Target, the DUF5626 domain-containing protein of Lactobacillus crispatus: MKRTLILLTSAIMSVSSITLINEKSYPTEVIATTTWKKGMPKRLIGNWRHRPDTLEIRKNSVYVMPDNGAAVSKTKRIISRRIKRNQYQYKVFWREGGSYTGKITIKHTKKGMYAVFEGTSYKKMRN

Starting nanobody, numbered sequentially along the chain: QVQLQESGGGLVQSGGSLRLSCAASRNIDSIWMMGWYRQAPGNQRELVASILTSGLKIYVDSVKGRFTISRDIAENTVYLQMNSLNPEDTAVYYCKGFVARRGGLEPYWGKGTQVTVSS

Predicted starting complex, target first:
Amino acid sequence: MKRTLILLTSAIMSVSSITLINEKSYPTEVIATTTWKKGMPKRLIGNWRHRPDTLEIRKNSVYVMPDNGAAVSKTKRIISRRIKRNQYQYKVFWREGGSYTGKITIKHTKKGMYAVFEGTSYKKMRN
Amino acid sequence: QVQLQESGGGLVQSGGSLRLSCAASRNIDSIWMMGWYRQAPGNQRELVASILTSGLKIYVDSVKGRFTISRDIAENTVYLQMNSLNPEDTAVYYCKGFVARRGGLEPYWGKGTQVTVSS
């Protein structure tokens, strides 16, 4: 198992550079050439809400949890990187094998801070 | 207890398509998450795709853009449409359900259906 994860980690770190133009008026654009780091970034850590599910992000886990459940998937490890000022890419490796690469975009609105995950906006929950 | 039964496997040529079905013995809207896993010879069983009661769909990287998970609550059935198949997709495909209970998720497995993709 550890040998398999090492190979996957190496493959991820060889991702080619991409130049992306930010559609907003921000003066800075981040190119997706940064090295993958262990765990989820601090900025994403917390609970993010879109009924009936909560996107729970911790340093070493990402779960989507139902309202009436306390159930979690078994995460083996996570790596992440920032690819734009407000956009992160992460890869989850599961204990049962396989991987998932996701993107989370942070959006600030007058109604609050949101994480866009798989086309759905999740509102940052208090504390 | 939940019982799951897969069907729809078979032999198909590279580039072809198959549709797998997983019939559940109880209402699938009471099963928090249902998903497809696969196991090729010599490998561990791995996640392929999952769908939550909310309708959120998750695909692993190796199948994104080629496979689609869906459900029919009235028929208590979850489907996996597999397009653009290649020999690396050859495996036994298992349906899995998770029932949320006090203390966590209880997993239930189907018996599996063979998918073979010839070059």
């Amino acid at each position: 198992m550890k040998r398999t994860l090492i190979l996957l980690t190496s493959a991820i770190m060889s991702v080619s550079s991409i130049t992306l133009i930010n559609e907003k008026s921000y003066p800075t654009e981040v190119i997706a050439t940064t090295t993958w780091k262990k765990g989820m970034p601090k900025r994403l850590i917390g609970n993010w809400r879109h009924r009936p599910d909560t996107l729970e992000i911790r340093k070493n886990s990402v779960y989507v949890m139902p309202d009436n459940g306390a159930a979690v998937s078994k995460t083996k490890r996570i790596i992440s990187r920032r690819i734009k000022r407000n956009q992160y890419q992460y890869k989850v490796f599961w204990r049962e094998g396989g991987s998932y690469t996701g993107k989370i975009t942070i959006k600030h609105t007058k109604k609050g801070m949101y994480a866009v995950f798989e086309g759905t906006s999740y509102k940052k929950m208090r504390n | 207890q939940v019982q799951l039964q897969e069907s729809g496997g078979g032999l198909v040529q590279s580039g072809g398509s198959l549709r797998l079905s997983c019939a559940a013995s109880r209402n699938i809207d009471s099963i928090w998450m249902m998903g497809w896993y696969r196991q090729a010879p010599g490998n561990q069983r791995e996640l392929v795709a999952s769908i939550l009661t909310s309708g959120l769909k998750i695909y692993v990287d190796s199948v994104k853009g080629r496979f689609t998970i869906s459900r029919d609550i009235a028929e208590n059935t979850v489907y996996l449409q597999m397009n653009s198949l290649n020999p690396e997709d050859t495996a036994v495909y298992y349906c899995k359900g998770f029932v949320a209970r006090r203390g966590g998720l209880e997993p239930y497995w189907g018996k599996g259906t063979q998918v073979t993709v010839s070059s």

All structures and effects described here were computed, and none has been confirmed by experiment.

## Candidate 1

Met33Tyr in CDR1, with Ala100Asp and Pro107Glu in CDR3, was predicted to improve binding. None of the original side chains had a steady hold on the target, and neither did Tyr33 or Glu107. Asp100 just reached the target's loop residue Asn68, whose amide is a plausible partner for a carboxylate. The pose also shifted, bringing binder Trp32 against target Gly69. No single mutation could be credited, and all three were carried into the running best.

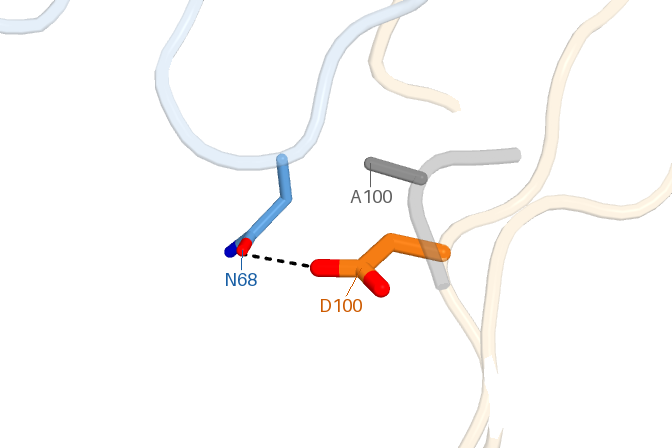
Ala100Asp near target Asn68, with the old binder laid onto the new pose, the old side chain in gray, the new one in orange and the target in blue. The close-ups each come from a single predicted structure, whose polar contacts are dashed; a bond that most other predictions lack is treated as absent in the text.

## Candidate 2

Ser54Lys in CDR2, with Phe98Ile and Glu107Asp in CDR3, was predicted to weaken binding severely. Ser54 had rested against target Pro52 and hydrogen-bonded to target Asp53, while Phe98 had only grazed target Val72 and Glu107 had no stable partner. The variant could not be placed reliably. Lysine might seem a natural match for aspartate, but it may have been too long for such close quarters.

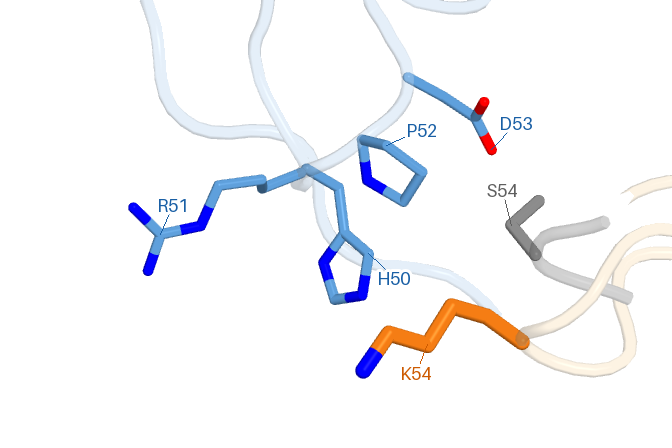
Ser54Lys beside target His50, Arg51, Pro52 and Asp53.

## Candidate 3

On its own, Tyr59Leu in CDR2 was predicted to strengthen binding. Tyrosine and leucine alike barely brushed target Tyr100, so direct contact did not explain the gain. Elsewhere, binder Trp32 came to lie against target Asn68, which suggested an indirect effect on how the loops sat. Leu59 joined the running best.

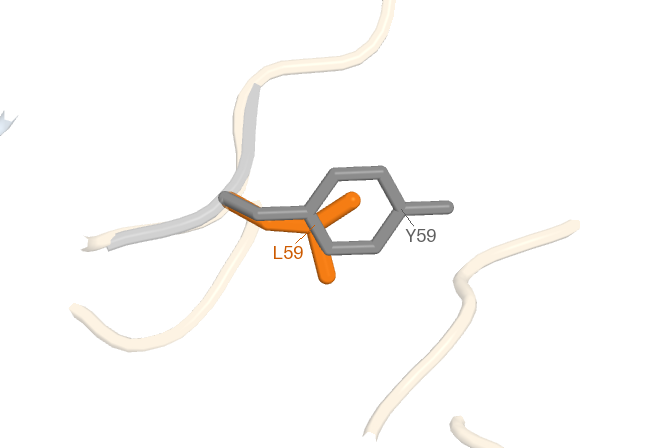
Tyr59Leu, with no target residue close enough to be drawn.

## Candidate 4

Trp32Met, Ser54Trp and Leu59Asn together greatly impaired predicted binding. No trustworthy pose remained to show what replaced Trp32's packing on target Asn68, Ser54's contacts with target Pro52 and Asp53, or Leu59's light touch on target Tyr100. Losing a broad ring in CDR1 and crowding one into a serine's place in CDR2 were both plausible causes.

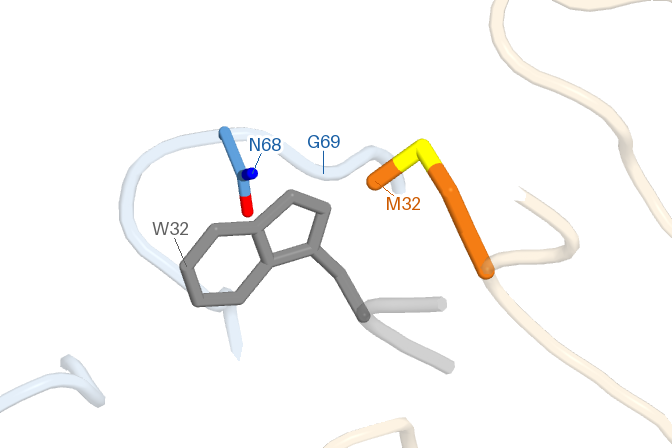
Trp32Met near target Asn68 and Gly69.

## Candidate 5

Combining Trp32Asn, Leu56Tyr and Phe98Met was predicted to weaken binding sharply. Where Trp32 had packed on target Asn68, the smaller asparagine only skimmed Asn68 and Gly69. In CDR2, Tyr56 kept the leucine's contact with target Val64 and added Phe117, while position 98 traded target Ala70 for Val72. The pose moved, and binder Leu105 left target Gly69. The added aromatic contact apparently could not offset a looser hold on the target's Asn68 loop.

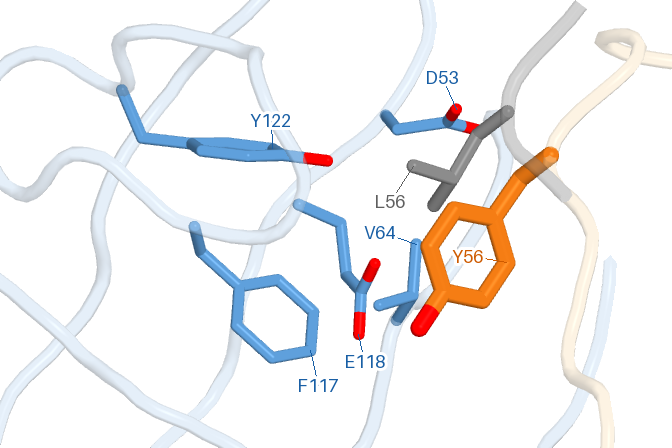
Leu56Tyr among target Asp53, Val64, Phe117, Glu118 and Tyr122.

## Candidate 6

Tyr33Ser, with the reversions Leu59Tyr and Asp100Ala, was predicted to impair binding heavily. In the running best, Tyr33 lay against target Val72 and Asp100 hydrogen-bonded to target Asn68. Serine and alanine kept neither contact, and binder Leu52 came away from target Pro66. Position 59 still only grazed target Tyr100, but its reversion undid a known predicted gain and probably shared the cost with the lost hydrogen bond.

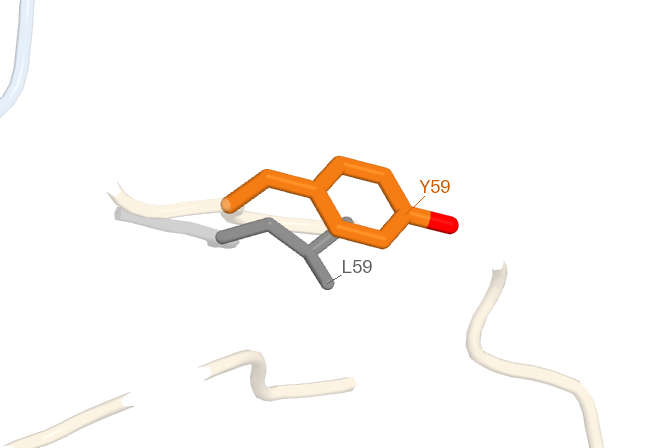
Leu59Tyr, with no target residue within drawing range.

## Candidate 7

Ile31Phe, Tyr33Ala and Ile58Leu left predicted binding about the same. Position 31 had no lasting contact in either form. Ala33 gave up target Val72 and faintly touched Ile6, while in CDR2, Leu58 kept the isoleucine's contact with target Tyr100 but exchanged Phe117 for Leu8. As the pose shifted, binder Trp32, Leu52 and Leu105 lost target Asn68, Pro66 and Gly69, respectively. New hydrophobic contact near the target's N-terminus may have compensated. The running best was unchanged.

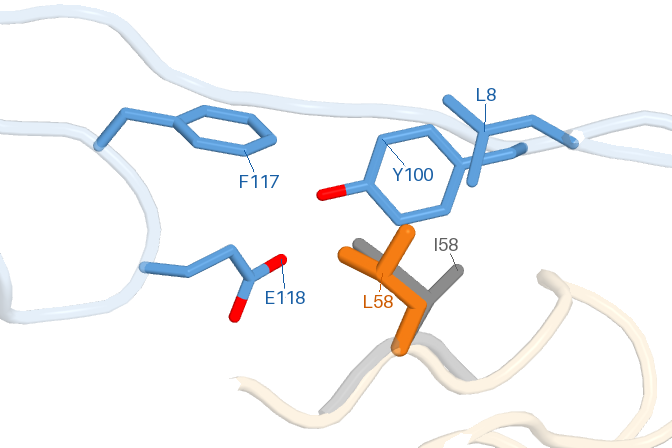
Ile58Leu with target Leu8, Tyr100, Phe117 and Glu118, the old binder laid onto the new pose.

## Candidate 8

With Ser54Asn, Ile58Ala and Asp100Asn, binding was predicted to weaken drastically. The mutations touched Ser54's hydrogen bond to target Asp53, Ile58's packing on target Tyr100 and Phe117, and Asp100's hydrogen bond to target Asn68, and the resulting pose was too uncertain to read. Asparagine can still form hydrogen bonds, whereas alanine offers little surface to two aromatic rings, making Ile58Ala a reasonable but unproven suspect.

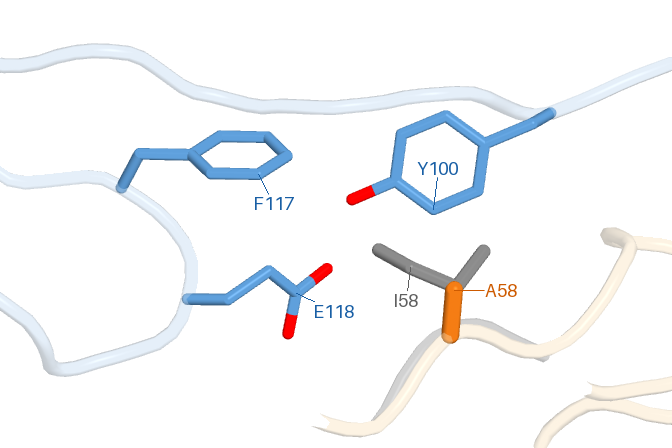
Ile58Ala near target Tyr100, Phe117 and Glu118, the variant laid onto the earlier design's pose.

## Candidate 9

Trp32His, Tyr33Val and Ile58Trp were predicted to impair binding by a wide margin. His32 still packed on target Asn68, though with a smaller ring, and Val33 lost the contact with target Val72. Trp58 kept target Tyr100 but left Phe117, spreading over Leu7, Leu8, Thr9 and Trp94 and hydrogen-bonding to the backbone of Leu7 and Leu8. These plentiful contacts did not rescue the candidate, perhaps because the target's N-terminal stretch was a poor substitute for Phe117, or because CDR1 had lost too much.

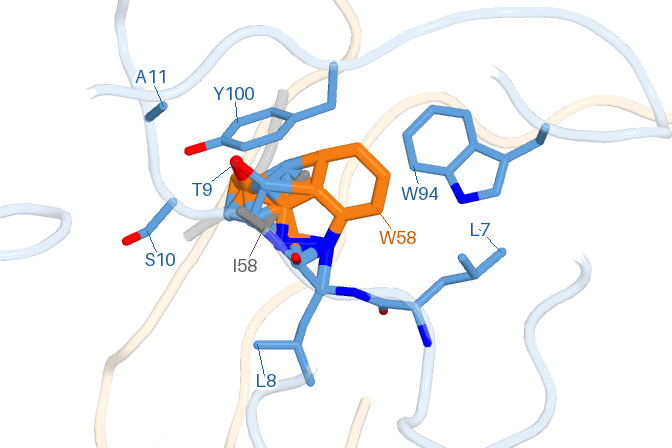
Ile58Trp with target Leu7, Leu8, Thr9, Ser10, Ala11, Trp94 and Tyr100, the old binder laid onto the new pose.

## Candidate 10

Ser54Thr, Leu59Tyr and Asp100Ala weakened predicted binding greatly. Without a dependable pose, the fate of the hydrogen bonds to target Asp53 and Asn68 could not be followed. Candidate 6 had carried the same two reversions and also fallen far, so they were likelier culprits than the threonine, which preserves serine's hydroxyl.

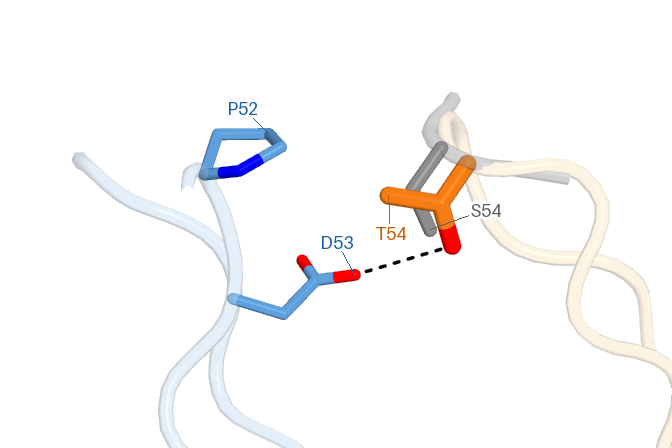
Ser54Thr beside target Pro52 and Asp53.

## Candidate 11

Tyr33Phe alone was predicted to leave binding essentially unchanged. Phenylalanine lay against target Val72 just as tyrosine had, implying that the hydroxyl contributed little. The running best kept Tyr33.

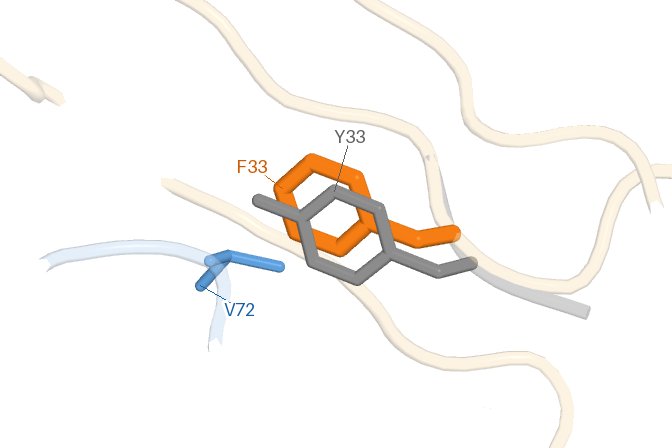
Tyr33Phe next to target Val72.

## Candidate 12

Tyr33Trp, Ser54Asn and Asp100Leu were predicted to impair binding. Trp33 left target Val72 for a glancing touch on Leu5. Asn54 retained the hydrogen bond to target Asp53 but not the packing on Pro52. Leu100, whose side chain cannot hydrogen-bond, merely brushed target Pro66, Asp67 and Asn68. In the shifted pose, binder Trp32 exchanged target Asn68 for a hydrogen bond to Asp53, binder Leu56 gained target Phe117, and binder Leu52 lost target Pro66. Removing Asn68's polar partner may have outweighed the gains.

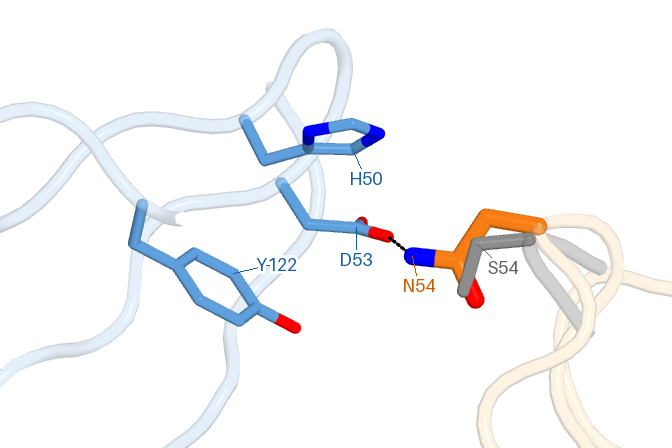
Ser54Asn with target His50, Asp53 and Tyr122, the old binder laid onto the new pose.

## Candidate 13

Tyr33Phe, Leu52Met and Phe98Trp were together predicted to weaken binding. In CDR2, Leu52 had covered target Val64 and Pro66, but methionine lay against Leu5 instead. Phe33 lost target Val72, Trp98 lost target Ala70, and binder Ser54 no longer packed on target Pro52. Since Tyr33Phe had been neutral alone, the flexible methionine or the bulkier tryptophan probably disturbed the fit.

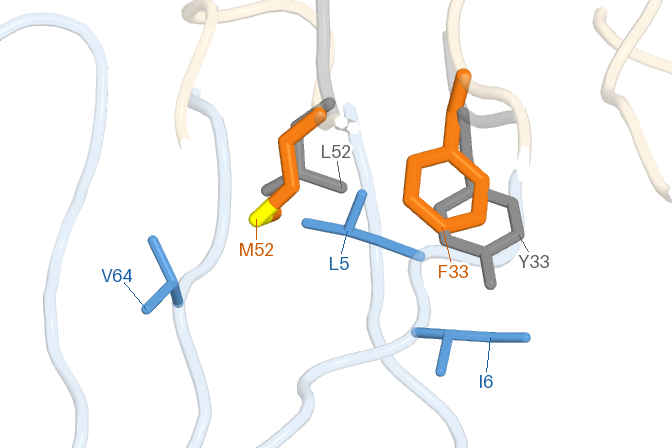
Leu52Met and Tyr33Phe with target Leu5, Ile6 and Val64, the old binder laid onto the new pose.

## Candidate 14

Tyr33Met, Ser54Thr and, in CDR3, Gly103Thr were predicted to improve binding. The mutated residues did little directly: Met33 gave up target Val72, position 103 remained without a steady contact, and Thr54 only grazed target His50, Pro52 and Asp53, without serine's hydrogen bond.

The pose shifted, however. Binder Trp32 moved off target Asn68 to pack on Val64 and Met65 and hydrogen-bond to Asp53, using both its broad ring and its polar NH. Binder Leu52 lost target Pro66, and binder Leu56 left target Val64 to sit against Phe117, Glu118 and Tyr122. This reseating probably explained the gain, though it could not be traced to one mutation. All three entered the running best.

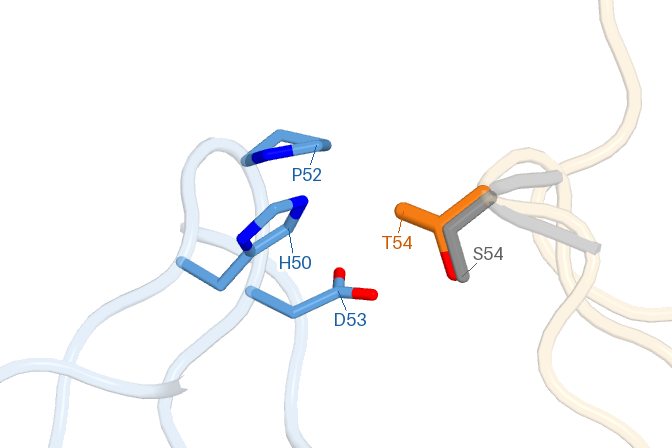
Ser54Thr with target His50, Pro52 and Asp53, the old binder laid onto the new pose.

## Candidate 15

Leu56Pro made no appreciable difference to predicted binding. Proline kept target Phe117 and replaced the contacts with Glu118 and Tyr122 by one with Thr120. Binder Trp32 gained packing on target Asp53, and binder Thr54 formed a hydrogen bond to it. A compact nonpolar ring seemed to serve about as well here, and the running best retained leucine.

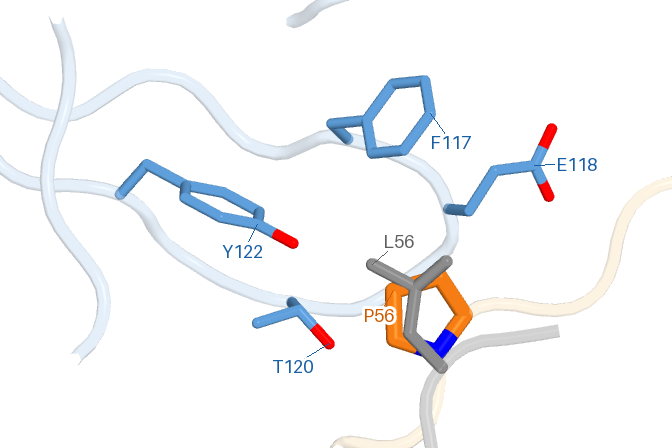
Leu56Pro among target Phe117, Glu118, Thr120 and Tyr122.

## Candidate 16

Three CDR3 mutations, Asp100His, Gly104Asp and Leu105Phe, were predicted to impair binding. Asp100 had packed on target Pro66 and Asn68 and hydrogen-bonded to Asn68's side chain and backbone. Histidine kept Pro66 but bonded to the backbone of Asp67 instead. Position 104 swapped a faint touch on target Asn68 for one on Arg3, and Phe105 covered target Pro66 and Gly69 as leucine had. Binder Leu56 also lost target Tyr122. Releasing Asn68 was the likeliest cost.

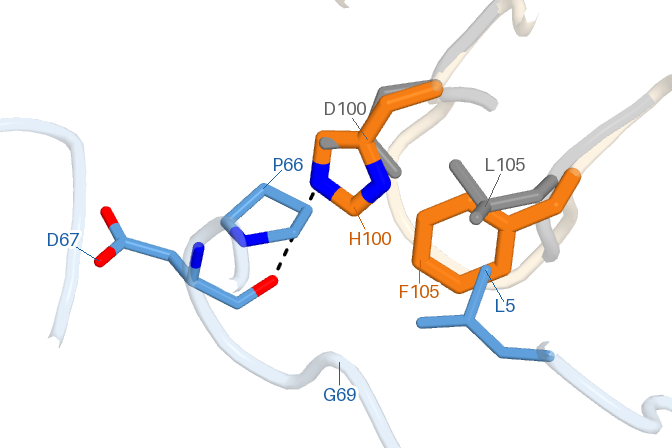
Leu105Phe and Asp100His with target Leu5, Pro66, Asp67 and Gly69, the old binder laid onto the new pose.

## The final design

Candidate 14 was the best overall, with a confidently modelled interface and far stronger predicted binding than the start. It carried Ser54Thr, Tyr59Leu, Ala100Asp, Gly103Thr and Pro107Glu, and position 33 had returned to methionine.

Final sequence: QVQLQESGGGLVQSGGSLRLSCAASRNIDSIWMMGWYRQAPGNQRELVASILTTGLKILVDSVKGRFTISRDIAENTVYLQMNSLNPEDTAVYYCKGFVDRRTGLEEYWGKGTQVTVSS

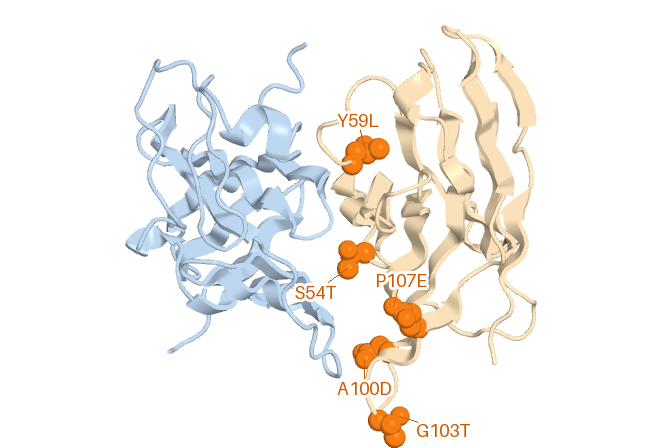
The final complex, with the target in pale blue, the binder in pale orange and the side chains that differ from the start as orange spheres.

## What the target wants

The predictions favored tryptophan at binder position 32, covering target Val64, Met65 and Pro66 and hydrogen-bonding to Asp53. They also favored aspartate at binder position 100, bonded to target Asn68, with binder Arg101's backbone holding the same residue and binder Leu105 lying on target Pro66 and Gly69. Every candidate that replaced Trp32 or Asp100 lost ground, though always with other mutations present.

In CDR2, the preference was for moderately sized nonpolar side chains: Leu52 on target Val64, leucine or proline at 56 on target Phe117, and Ile58 on target Tyr100 and Phe117. Position 54 appeared best suited to a small hydroxyl side chain. Leucine beat tyrosine at 59, the only gain isolated to one mutation, while position 33 did not need an aromatic ring.

The framework contacts were never tested by mutation but appear worth preserving. Binder Asp61 hydrogen-bonded to target Ser99 and Thr101, binder Lys64 bonded to the backbone of target Thr101, binder Leu47 and Val60 packed on target Trp94, and binder Gln44 lay against target Glu96.

With the caution that grouped mutations blur responsibility, the predictions argued against shrinking Trp32, removing Asp100's carboxylate, placing long or bulky residues at 54, putting alanine or tryptophan at 58, and replacing Phe98. New contacts with the target's N-terminal stretch never accompanied a predicted improvement.